# Nanobody design against a RelE/ParE family toxin

The target is a type II toxin-antitoxin system RelE/ParE family toxin from Alphaproteobacteria, possibly one domain of it.

Target sequence: MAKSRLEWREAARADLLAIVDYISDDNPDAALALLDDVEAKATQLVDNPKMYQAGRVAGTREMLVRKSYIVVYAEDARAVTILRVLHAAQMWPR

Starting nanobody, numbered sequentially along the chain: QVQLVETGGGLVQPGGSLRLSCTASGFTINDYSMTWYRQAPGKQRELVAVIARGGGFKNYTDSVRGRFTISRDNTKNMVYLQMNSLKPEDTAVYYCNVRKAGSWGQGTQVTVSS

Modelled complex:
């Protein structure tokens, strides 16, 4: 059995909704395609949680999705936790 | 060949409830995320809710959070929107969308008036 849990922090849920909403104004199908891609890649992390390099913040890793989006996540023995979903040009953590 | 059909709309009083259904045909919804949108007269279509293909991720626009619940039943090839505590500002035509469909359906009218 792979690691048992994929979890989404509330900030990450809000981030993804905002991105989907923004794209949906002009291209609903592209918004859904991004949602599907993010979800699929996040689910794959459960099986291979150290696949991506360490992120800007200690204890995190960053997964690039498409050329523009970064999924910030943490992993431990119990779970992979999605912390943020950011546009690559976005200032984070600051 | 690929179609989404929205049903379950109607006229309700403020505070009432409706359950919308989105029935897919010509494909199976198992591998697709799904959104509900709505469009009020004279306004742009707006996002209401999203649900990931596995059902583990759901989210809602702020104006409906806590009142609406999106769900899916892959065995029936259906997606639902449970709408509680309805308000006049929820009056709109509601549409479901999935990337496979390629076009909007006719939608289902929800009218909330006293």
């Amino acid at each position: 059995m792979a690691k048992s849990r994929l979890e989404w922090r509330e900030a990450a849920r809000a981030d993804l909704l905002a991105i989907v909403d923004y794209i949906s104004d002009d291209n609903p199908d592209a918004a859904l395609a991004l949602l599907d891609d993010v979800e699929a890649k996040a689910t794959q992390l459960v099986d291979n949680p150290k696949m991506y390099q360490a992120g800007r913040v200690a204890g995190t890793r960053e997964m690039l999705v498409r050329k523009s989006y970064i999924v910030v996540y943490a992993e431990d023995a119990r779970a992979v936790t999605i912390l943020r979903v950011l546009h690559a040009a976005q200032m984070w953590p600051r | 060949q690929v179609q989404l059909v929205e049903t379950g709309g109607g006229l309700v009083q403020p505070g009432g409830s409706l359950r919308l259904s989105c029935t897919a045909s010509g494909f199976t919804i198992n591998d697709y995320s799904m959104t509900w949108y709505r469009q009020a007269p004279g306004k742009q279509r707006e996002l209401v809710a999203v649900i990931a293909r596995g059902g583990g991720f759901k989210n809602y626009t702020d104006s409906v959070r806590g009142r609406f619940t999106i769900s899916r039943d892959n065995t029936k090839n259906m997606v639902y929107l449970q709408m509680n505590s309805l308000k006049p500002e929820d009056t709109a035509v509601y549409y479901c969308n999935v990337r496979k469909a390629g076009s909007w359906g006719q939608g289902t009218q929800v009218t909330v008036s006293s």

All structures and binding effects described here are computed, and none is measured.

## R99K

R99K, in the binder's CDR3, is computed to be unfavorable against the starting design, which serves as the reference. R99 lies against target A33 and forms a salt bridge with target D36. With lysine, the complex cannot be modelled reliably. Lysine keeps the charge, so charge alone appears insufficient here, and the change is dropped.

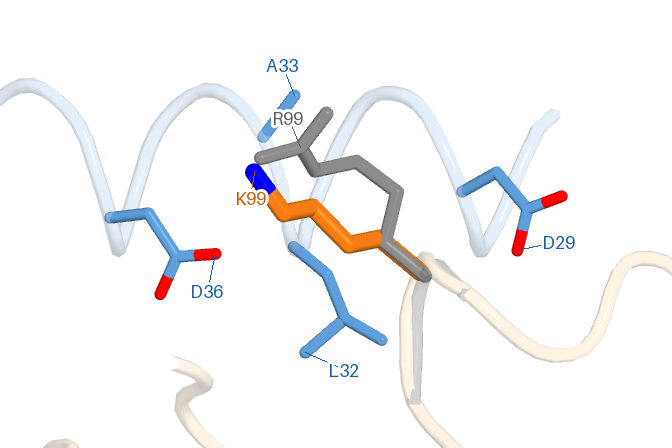
R99K overlaid on the earlier pose near target D29, L32, A33 and D36, with the old side chain gray, the new one orange and target residues blue. In every panel, a dashed line is a polar contact in that particular model; the text counts only contacts that most of the models share.

## G54P

The calculation is indifferent to G54P in CDR2. The glycine only grazes target E39, and proline makes no lasting contact. Binder R53 gains contact with target A40, and binder F57 with target E39, but to no net benefit. The reference stands.

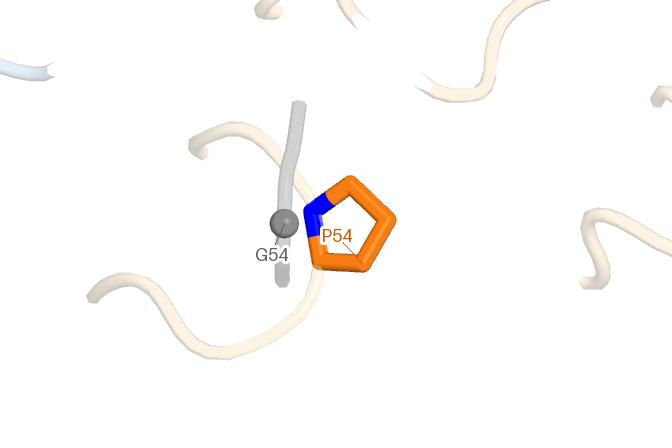
G54P, with no target residue near enough to draw.

## K58R and R99K

Combining K58R in CDR2 with R99K is disfavored by the calculation. In the reference, binder K58 just brushes target R13, while binder R99 pairs with target D36. The variant has no dependable pose. R99K is unfavorable by itself, so this design says little about K58R, and neither is kept.

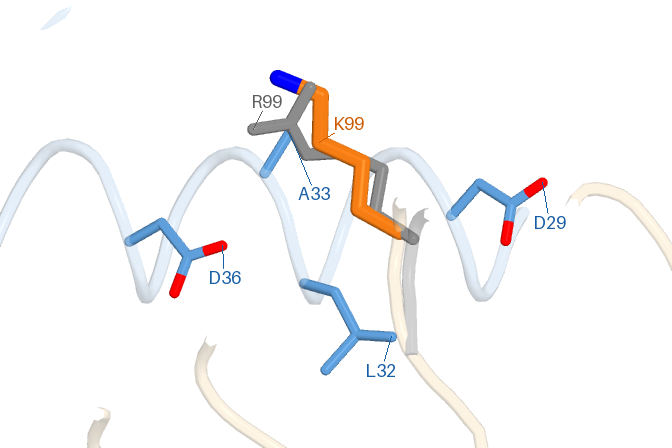
R99K beside target D29, L32, A33 and D36.

## R53S

R53S in CDR2 is computed to be neutral. The arginine hydrogen-bonds to the backbone of target D36 and forms a salt bridge with target E39. Serine replaces these with a bond from its own backbone to E39, and binder R99 gains contact with target L32. The salt bridge thus looks dispensable, though the reference keeps R53.

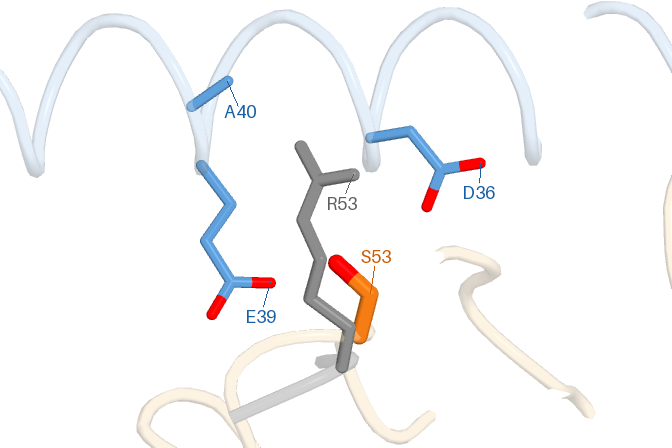
R53S with target D36, E39 and A40.

## V50I

For V50I, also in CDR2, the calculation finds little difference. Valine sits at the fringe of target L17, V20 and L35, and the larger isoleucine makes fuller contact with both leucines. Binder F57 loses its contact with L35, however, so one hydrophobic contact may simply replace another. V50 stays.

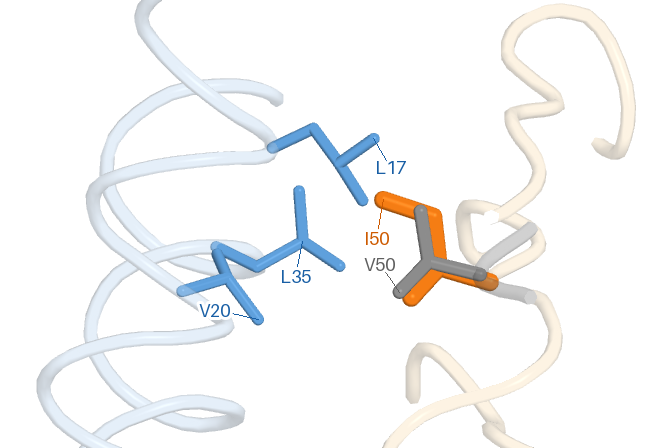
V50I with target L17, V20 and L35.

## T35W and N59Y

T35W in CDR1 together with N59Y in CDR2 is computed to be unfavorable. Binder T35 rests on target L32, while binder N59 bonds to the backbone of target R13 and lies against L17. With both aromatics, no reliable pose emerges. Crowding against the target helices is plausible, but either change could be responsible, and both are dropped.

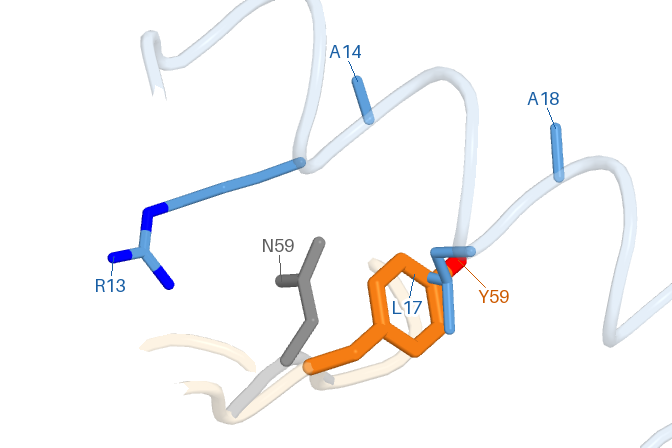
N59Y overlaid on the earlier pose, with target R13, A14, L17 and A18.

## F57S

The calculation disfavors F57S in CDR2. The phenyl ring nestles among target W8, R13, L16 and L35, where a strand and two helices meet. Serine is too small and polar to cover this largely hydrophobic patch, which probably explains why the binder can no longer be placed with confidence. F57 is retained.

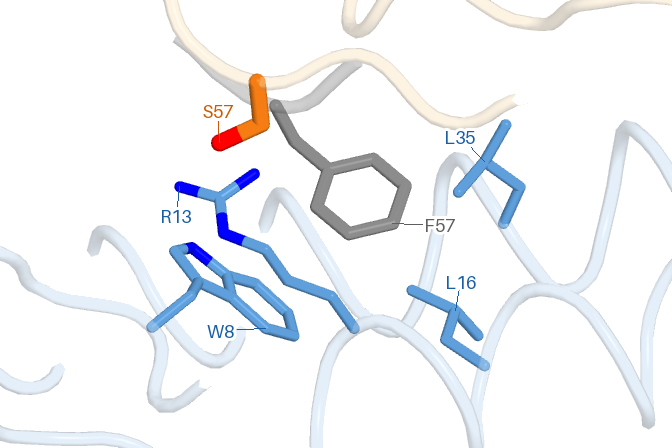
F57S overlaid on the earlier pose, with target W8, R13, L16 and L35.

## G56T

G56T in CDR2 is computed to be favorable. Glycine makes only glancing contact with target R13. Threonine lies against target L6, bonds to W8 through its backbone and hydrogen-bonds to E39. Its methyl and hydroxyl seem well matched to a site where a hydrophobic strand residue neighbors a helix carboxylate. Binder R53 and R99 also gain contacts with target A40 and L32, respectively. This design becomes the reference.

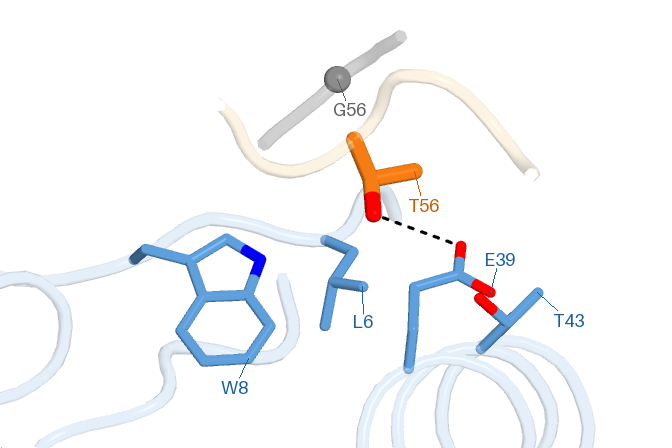
G56T with target L6, W8, E39 and T43.

## R53G

R53G is favored by the calculation. The arginine's salt bridge to target E39 and contact with A40 give way to a backbone hydrogen bond to E39. Binder G55 now also offers its backbone to E39, binder T56 adds a bond to target W8, and binder A52 meets target L35, although binder N97 leaves target L32. Glycine likely lets the loop settle around the carboxylate. R53G joins G56T in the reference.

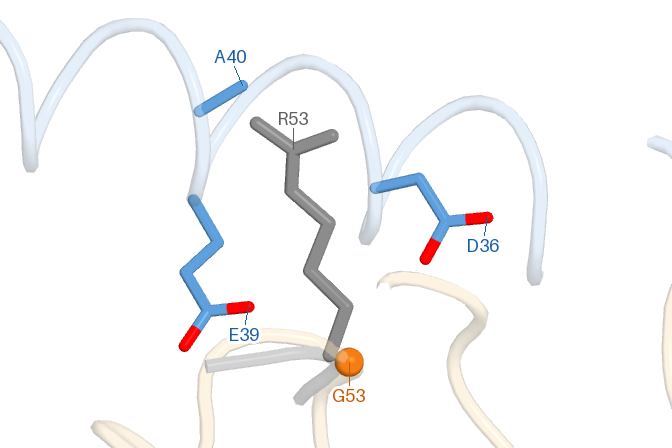
R53G with target D36, E39 and A40.

## K58Y and K100N

Together, K58Y in CDR2 and K100N in CDR3 are computed to be favorable. Binder Y58 keeps the lysine's backbone bond to target R13. Binder N100 makes a backbone bond to target D29, where K100 has no stable contact. Elsewhere, binder S33 gains contact with target L32 and the binder F57 backbone bonds to target E39, while binder T56 and W104 lose packing against target E39 and P28, respectively.

Removing a positive charge near target R13 may help, as may the new bond, but the two effects cannot be separated. Both changes enter the reference.

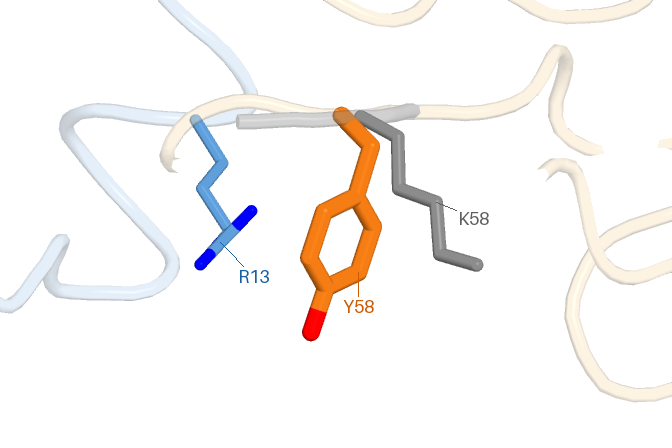
K58Y beside target R13.

## G55R and N59V

The CDR2 pair G55R and N59V is strongly disfavored by the calculation. Binder R55 preserves the backbone bond to target E39, but binder G53 loses its own. Binder V59 touches target R13 and L17, yet cannot make asparagine's hydrogen bond to the R13 backbone. A disturbed loop or the missing polar group could account for the result. Neither change is adopted.

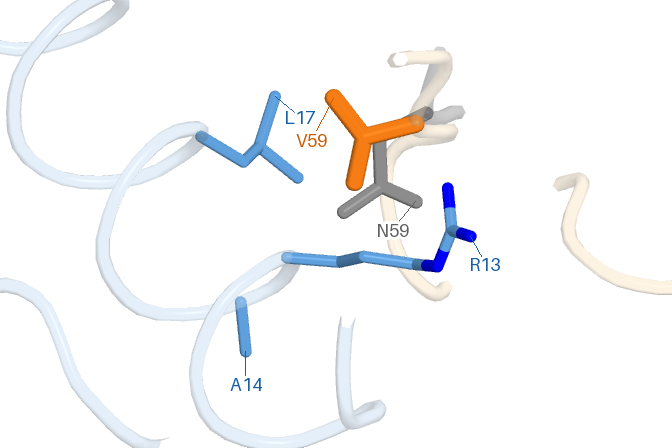
N59V with target R13, A14 and L17.

## G53K

G53K is computed to be highly unfavorable. Lysine keeps glycine's backbone bonds to target D36 and E39 and even adds packing against D36, so the contacts do not explain the penalty. It forms no salt bridge with either acid, and a long side chain may strain the loop. The reference keeps G53.

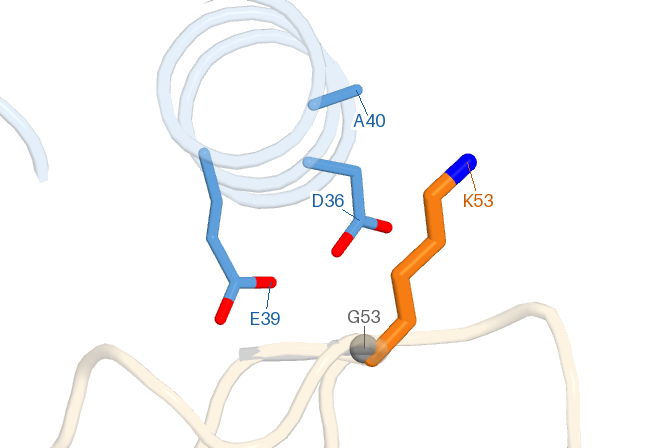
G53K with target D36, E39 and A40.

## F57I

The calculation strongly disfavors F57I. Isoleucine gives up the ring's contacts with target W8, L16 and L35 and the backbone bond to E39, and only skims R13. Binder V50 and Y58 take over some of the packing, but binder S33, A52 and G53 lose contacts. Taken with F57S, this suggests that the patch needs a broad, flat ring as well as hydrophobicity. F57 stays.

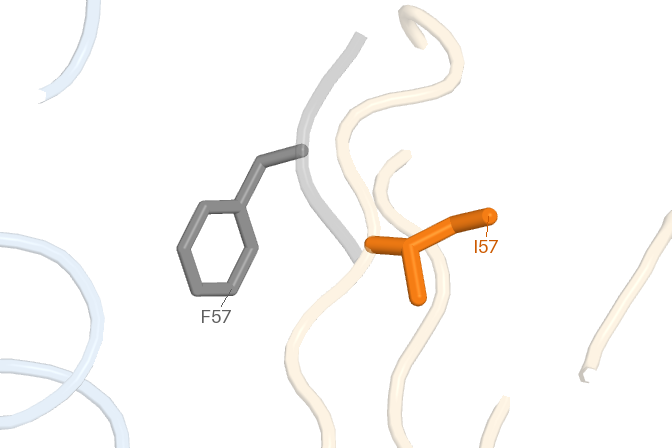
F57I with the old binder overlaid on the new pose and no target residue near enough to draw.

## G53E

G53E comes out as highly unfavorable in the calculation. Glutamate keeps the backbone bond to target E39, loses the one to D36 and brings a like charge close to E39. Binder G55 loses its bond to E39, and binder S33 and A52 lose packing, despite new contacts from binder V50 and T56. Repulsion probably contributes, but since lysine also fares badly, size may matter more. Glycine is retained.

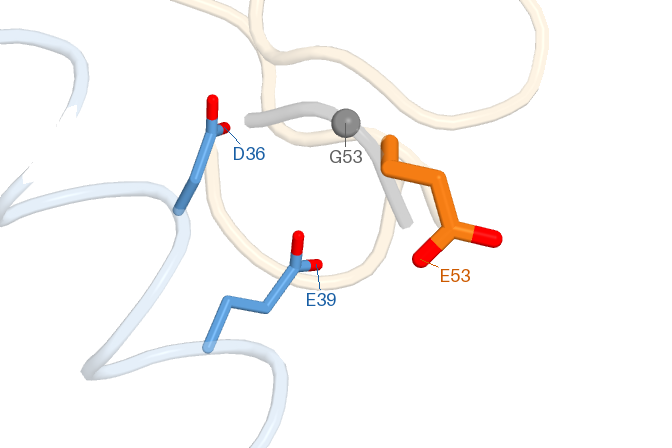
G53E with target D36 and E39.

## T56G

Reverting with T56G is computed to be unfavorable. Threonine's contact with target L6 and its hydrogen bonds to W8 and E39 dwindle to faint touches. Binder F57 loses its backbone bond to E39, and packing on target L32 and L35 passes from binder S33 and A52 to binder N97 and V50. Threonine appears to help organize its neighbors, and it remains in the reference.

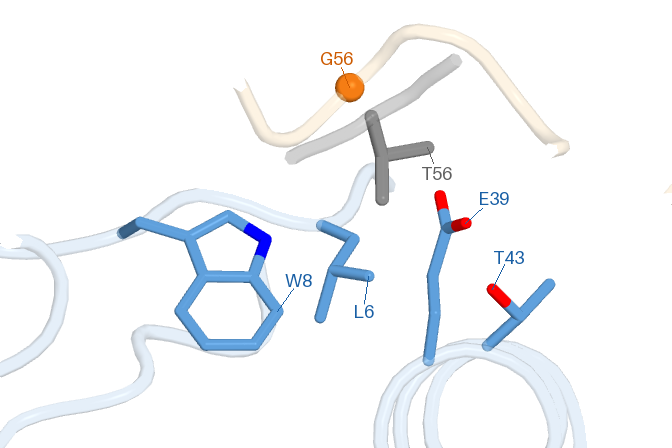
T56G with target L6, W8, E39 and T43.

## G54P

On the current reference, G54P is disfavored by the calculation. Binder G54 now bonds to target E39 through its backbone, whereas proline, lacking an amide hydrogen, only rests against it. Binder G53 loses its E39 bond too, and binder S33 and A52 lose packing. The same change is neutral in the starting design, presumably because G54 has no such bond to lose there. It is not kept.

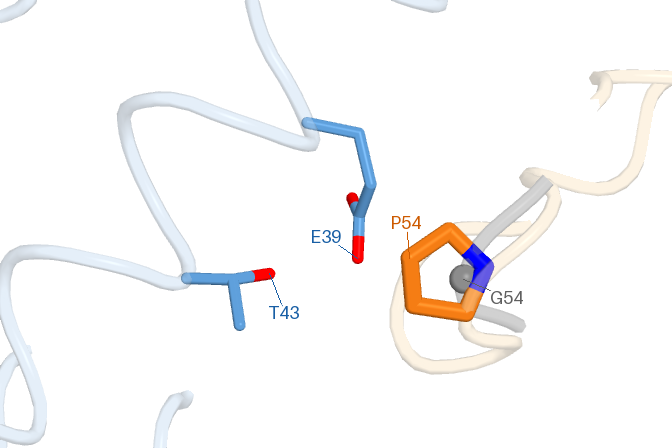
G54P with target E39 and T43.

## M34A

M34A in CDR1 is favored by the calculation. Neither residue makes a lasting contact with the target. Next door, binder S33 gains a hydrogen bond to the backbone of target L32, while binder T35 and R99 lose contact with target L32 and D29, respectively. Position 34 usually points into a nanobody's core, so the effect is probably indirect, through a shift of CDR1. This design becomes the reference.

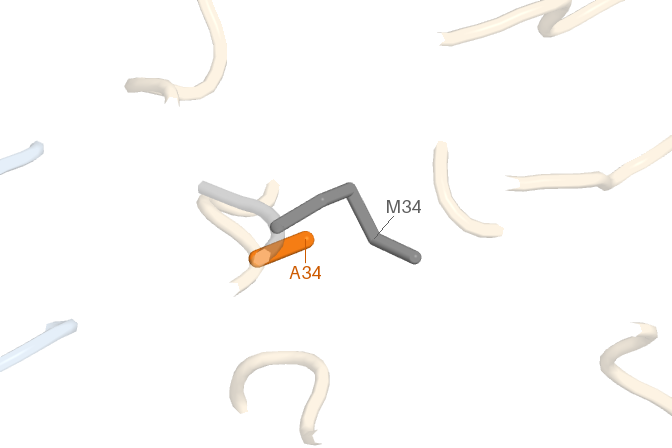
M34A, with no target residue near enough to draw.

## R99S

R99S leaves the computed outcome essentially unchanged. Serine stays against target L32, loses A33 and trades the salt bridge with D36 for a hydrogen bond. Binder T35, R45 and T56 gain contacts with target L32, S24 and E39, respectively, while binder S33 loses its hold on L32 and binder G53 its bond to D36. A positive charge seems unnecessary in this setting, which leaves the earlier lysine result unexplained. The reference keeps R99.

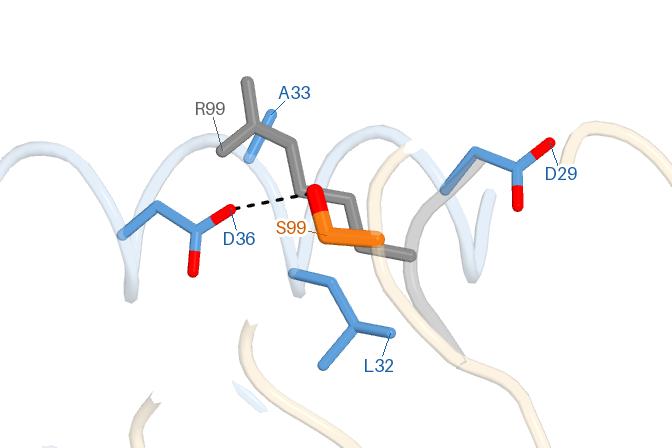
R99S with target D29, L32, A33 and D36.

## S33N

S33N in CDR1 is computed to be strongly unfavorable. Serine fits against target L32 and L35, bonds to the L32 backbone, and engages D36 through both backbone and side chain. With asparagine, no trustworthy pose is found. The site is probably too tight for the larger polar group, and S33 stays.

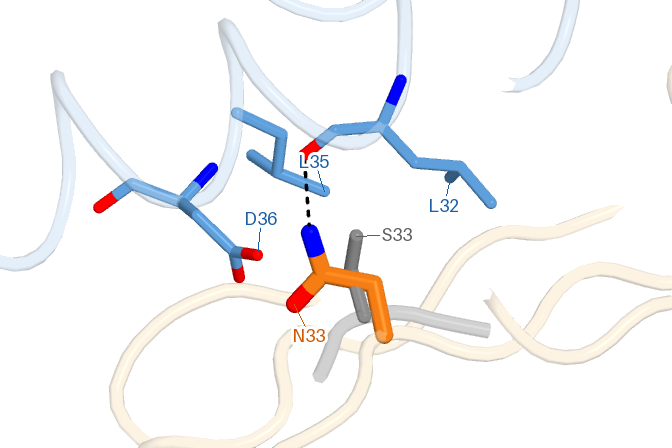
S33N with target L32, L35 and D36.

## The resulting design

The best design carries M34A, R53G, G56T, K58Y and K100N. The calculation favors it over the start by a wide margin and models its interface with confidence.

Final sequence: QVQLVETGGGLVQPGGSLRLSCTASGFTINDYSATWYRQAPGKQRELVAVIAGGGTFYNYTDSVRGRFTISRDNTKNMVYLQMNSLKPEDTAVYYCNVRNAGSWGQGTQVTVSS

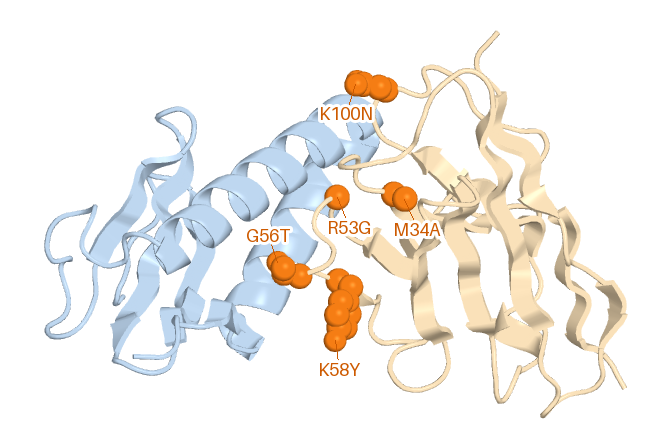
The final complex, with the target pale blue, the binder pale orange and side chains that differ from the start as orange spheres.

## What this target wants from a binder

The predictions favor a CDR2 that holds target D36 and E39 largely through its backbone, with glycines at binder positions 53 to 55. Beside them, they favor threonine at 56 to link target L6, W8 and E39, and phenylalanine at 57 to cover target W8, R13, L16 and L35. In CDR1, they favor a small serine at 33 against target L32, L35 and D36, with alanine behind it at 34.

Binder Y58 and N100, favored as a pair, make backbone bonds to target R13 and D29. Binder N59 adds a bond to the R13 backbone, and either arginine or serine at 99 can engage target D36. Framework residues Y37, L47 and W104 complete the modelled interface at target S24, D21 and P28, respectively, though they are never varied.

The predictions argue against long charged side chains at binder position 53, proline at 54 once its backbone is engaged, glycine at 56, loss of the ring at 57, asparagine at 33 and lysine at 99. The pairs T35W with N59Y and G55R with N59V are also disfavored. Across this acidic helix face, close fit and well-placed hydrogen bonds appear to count for more than added positive charge.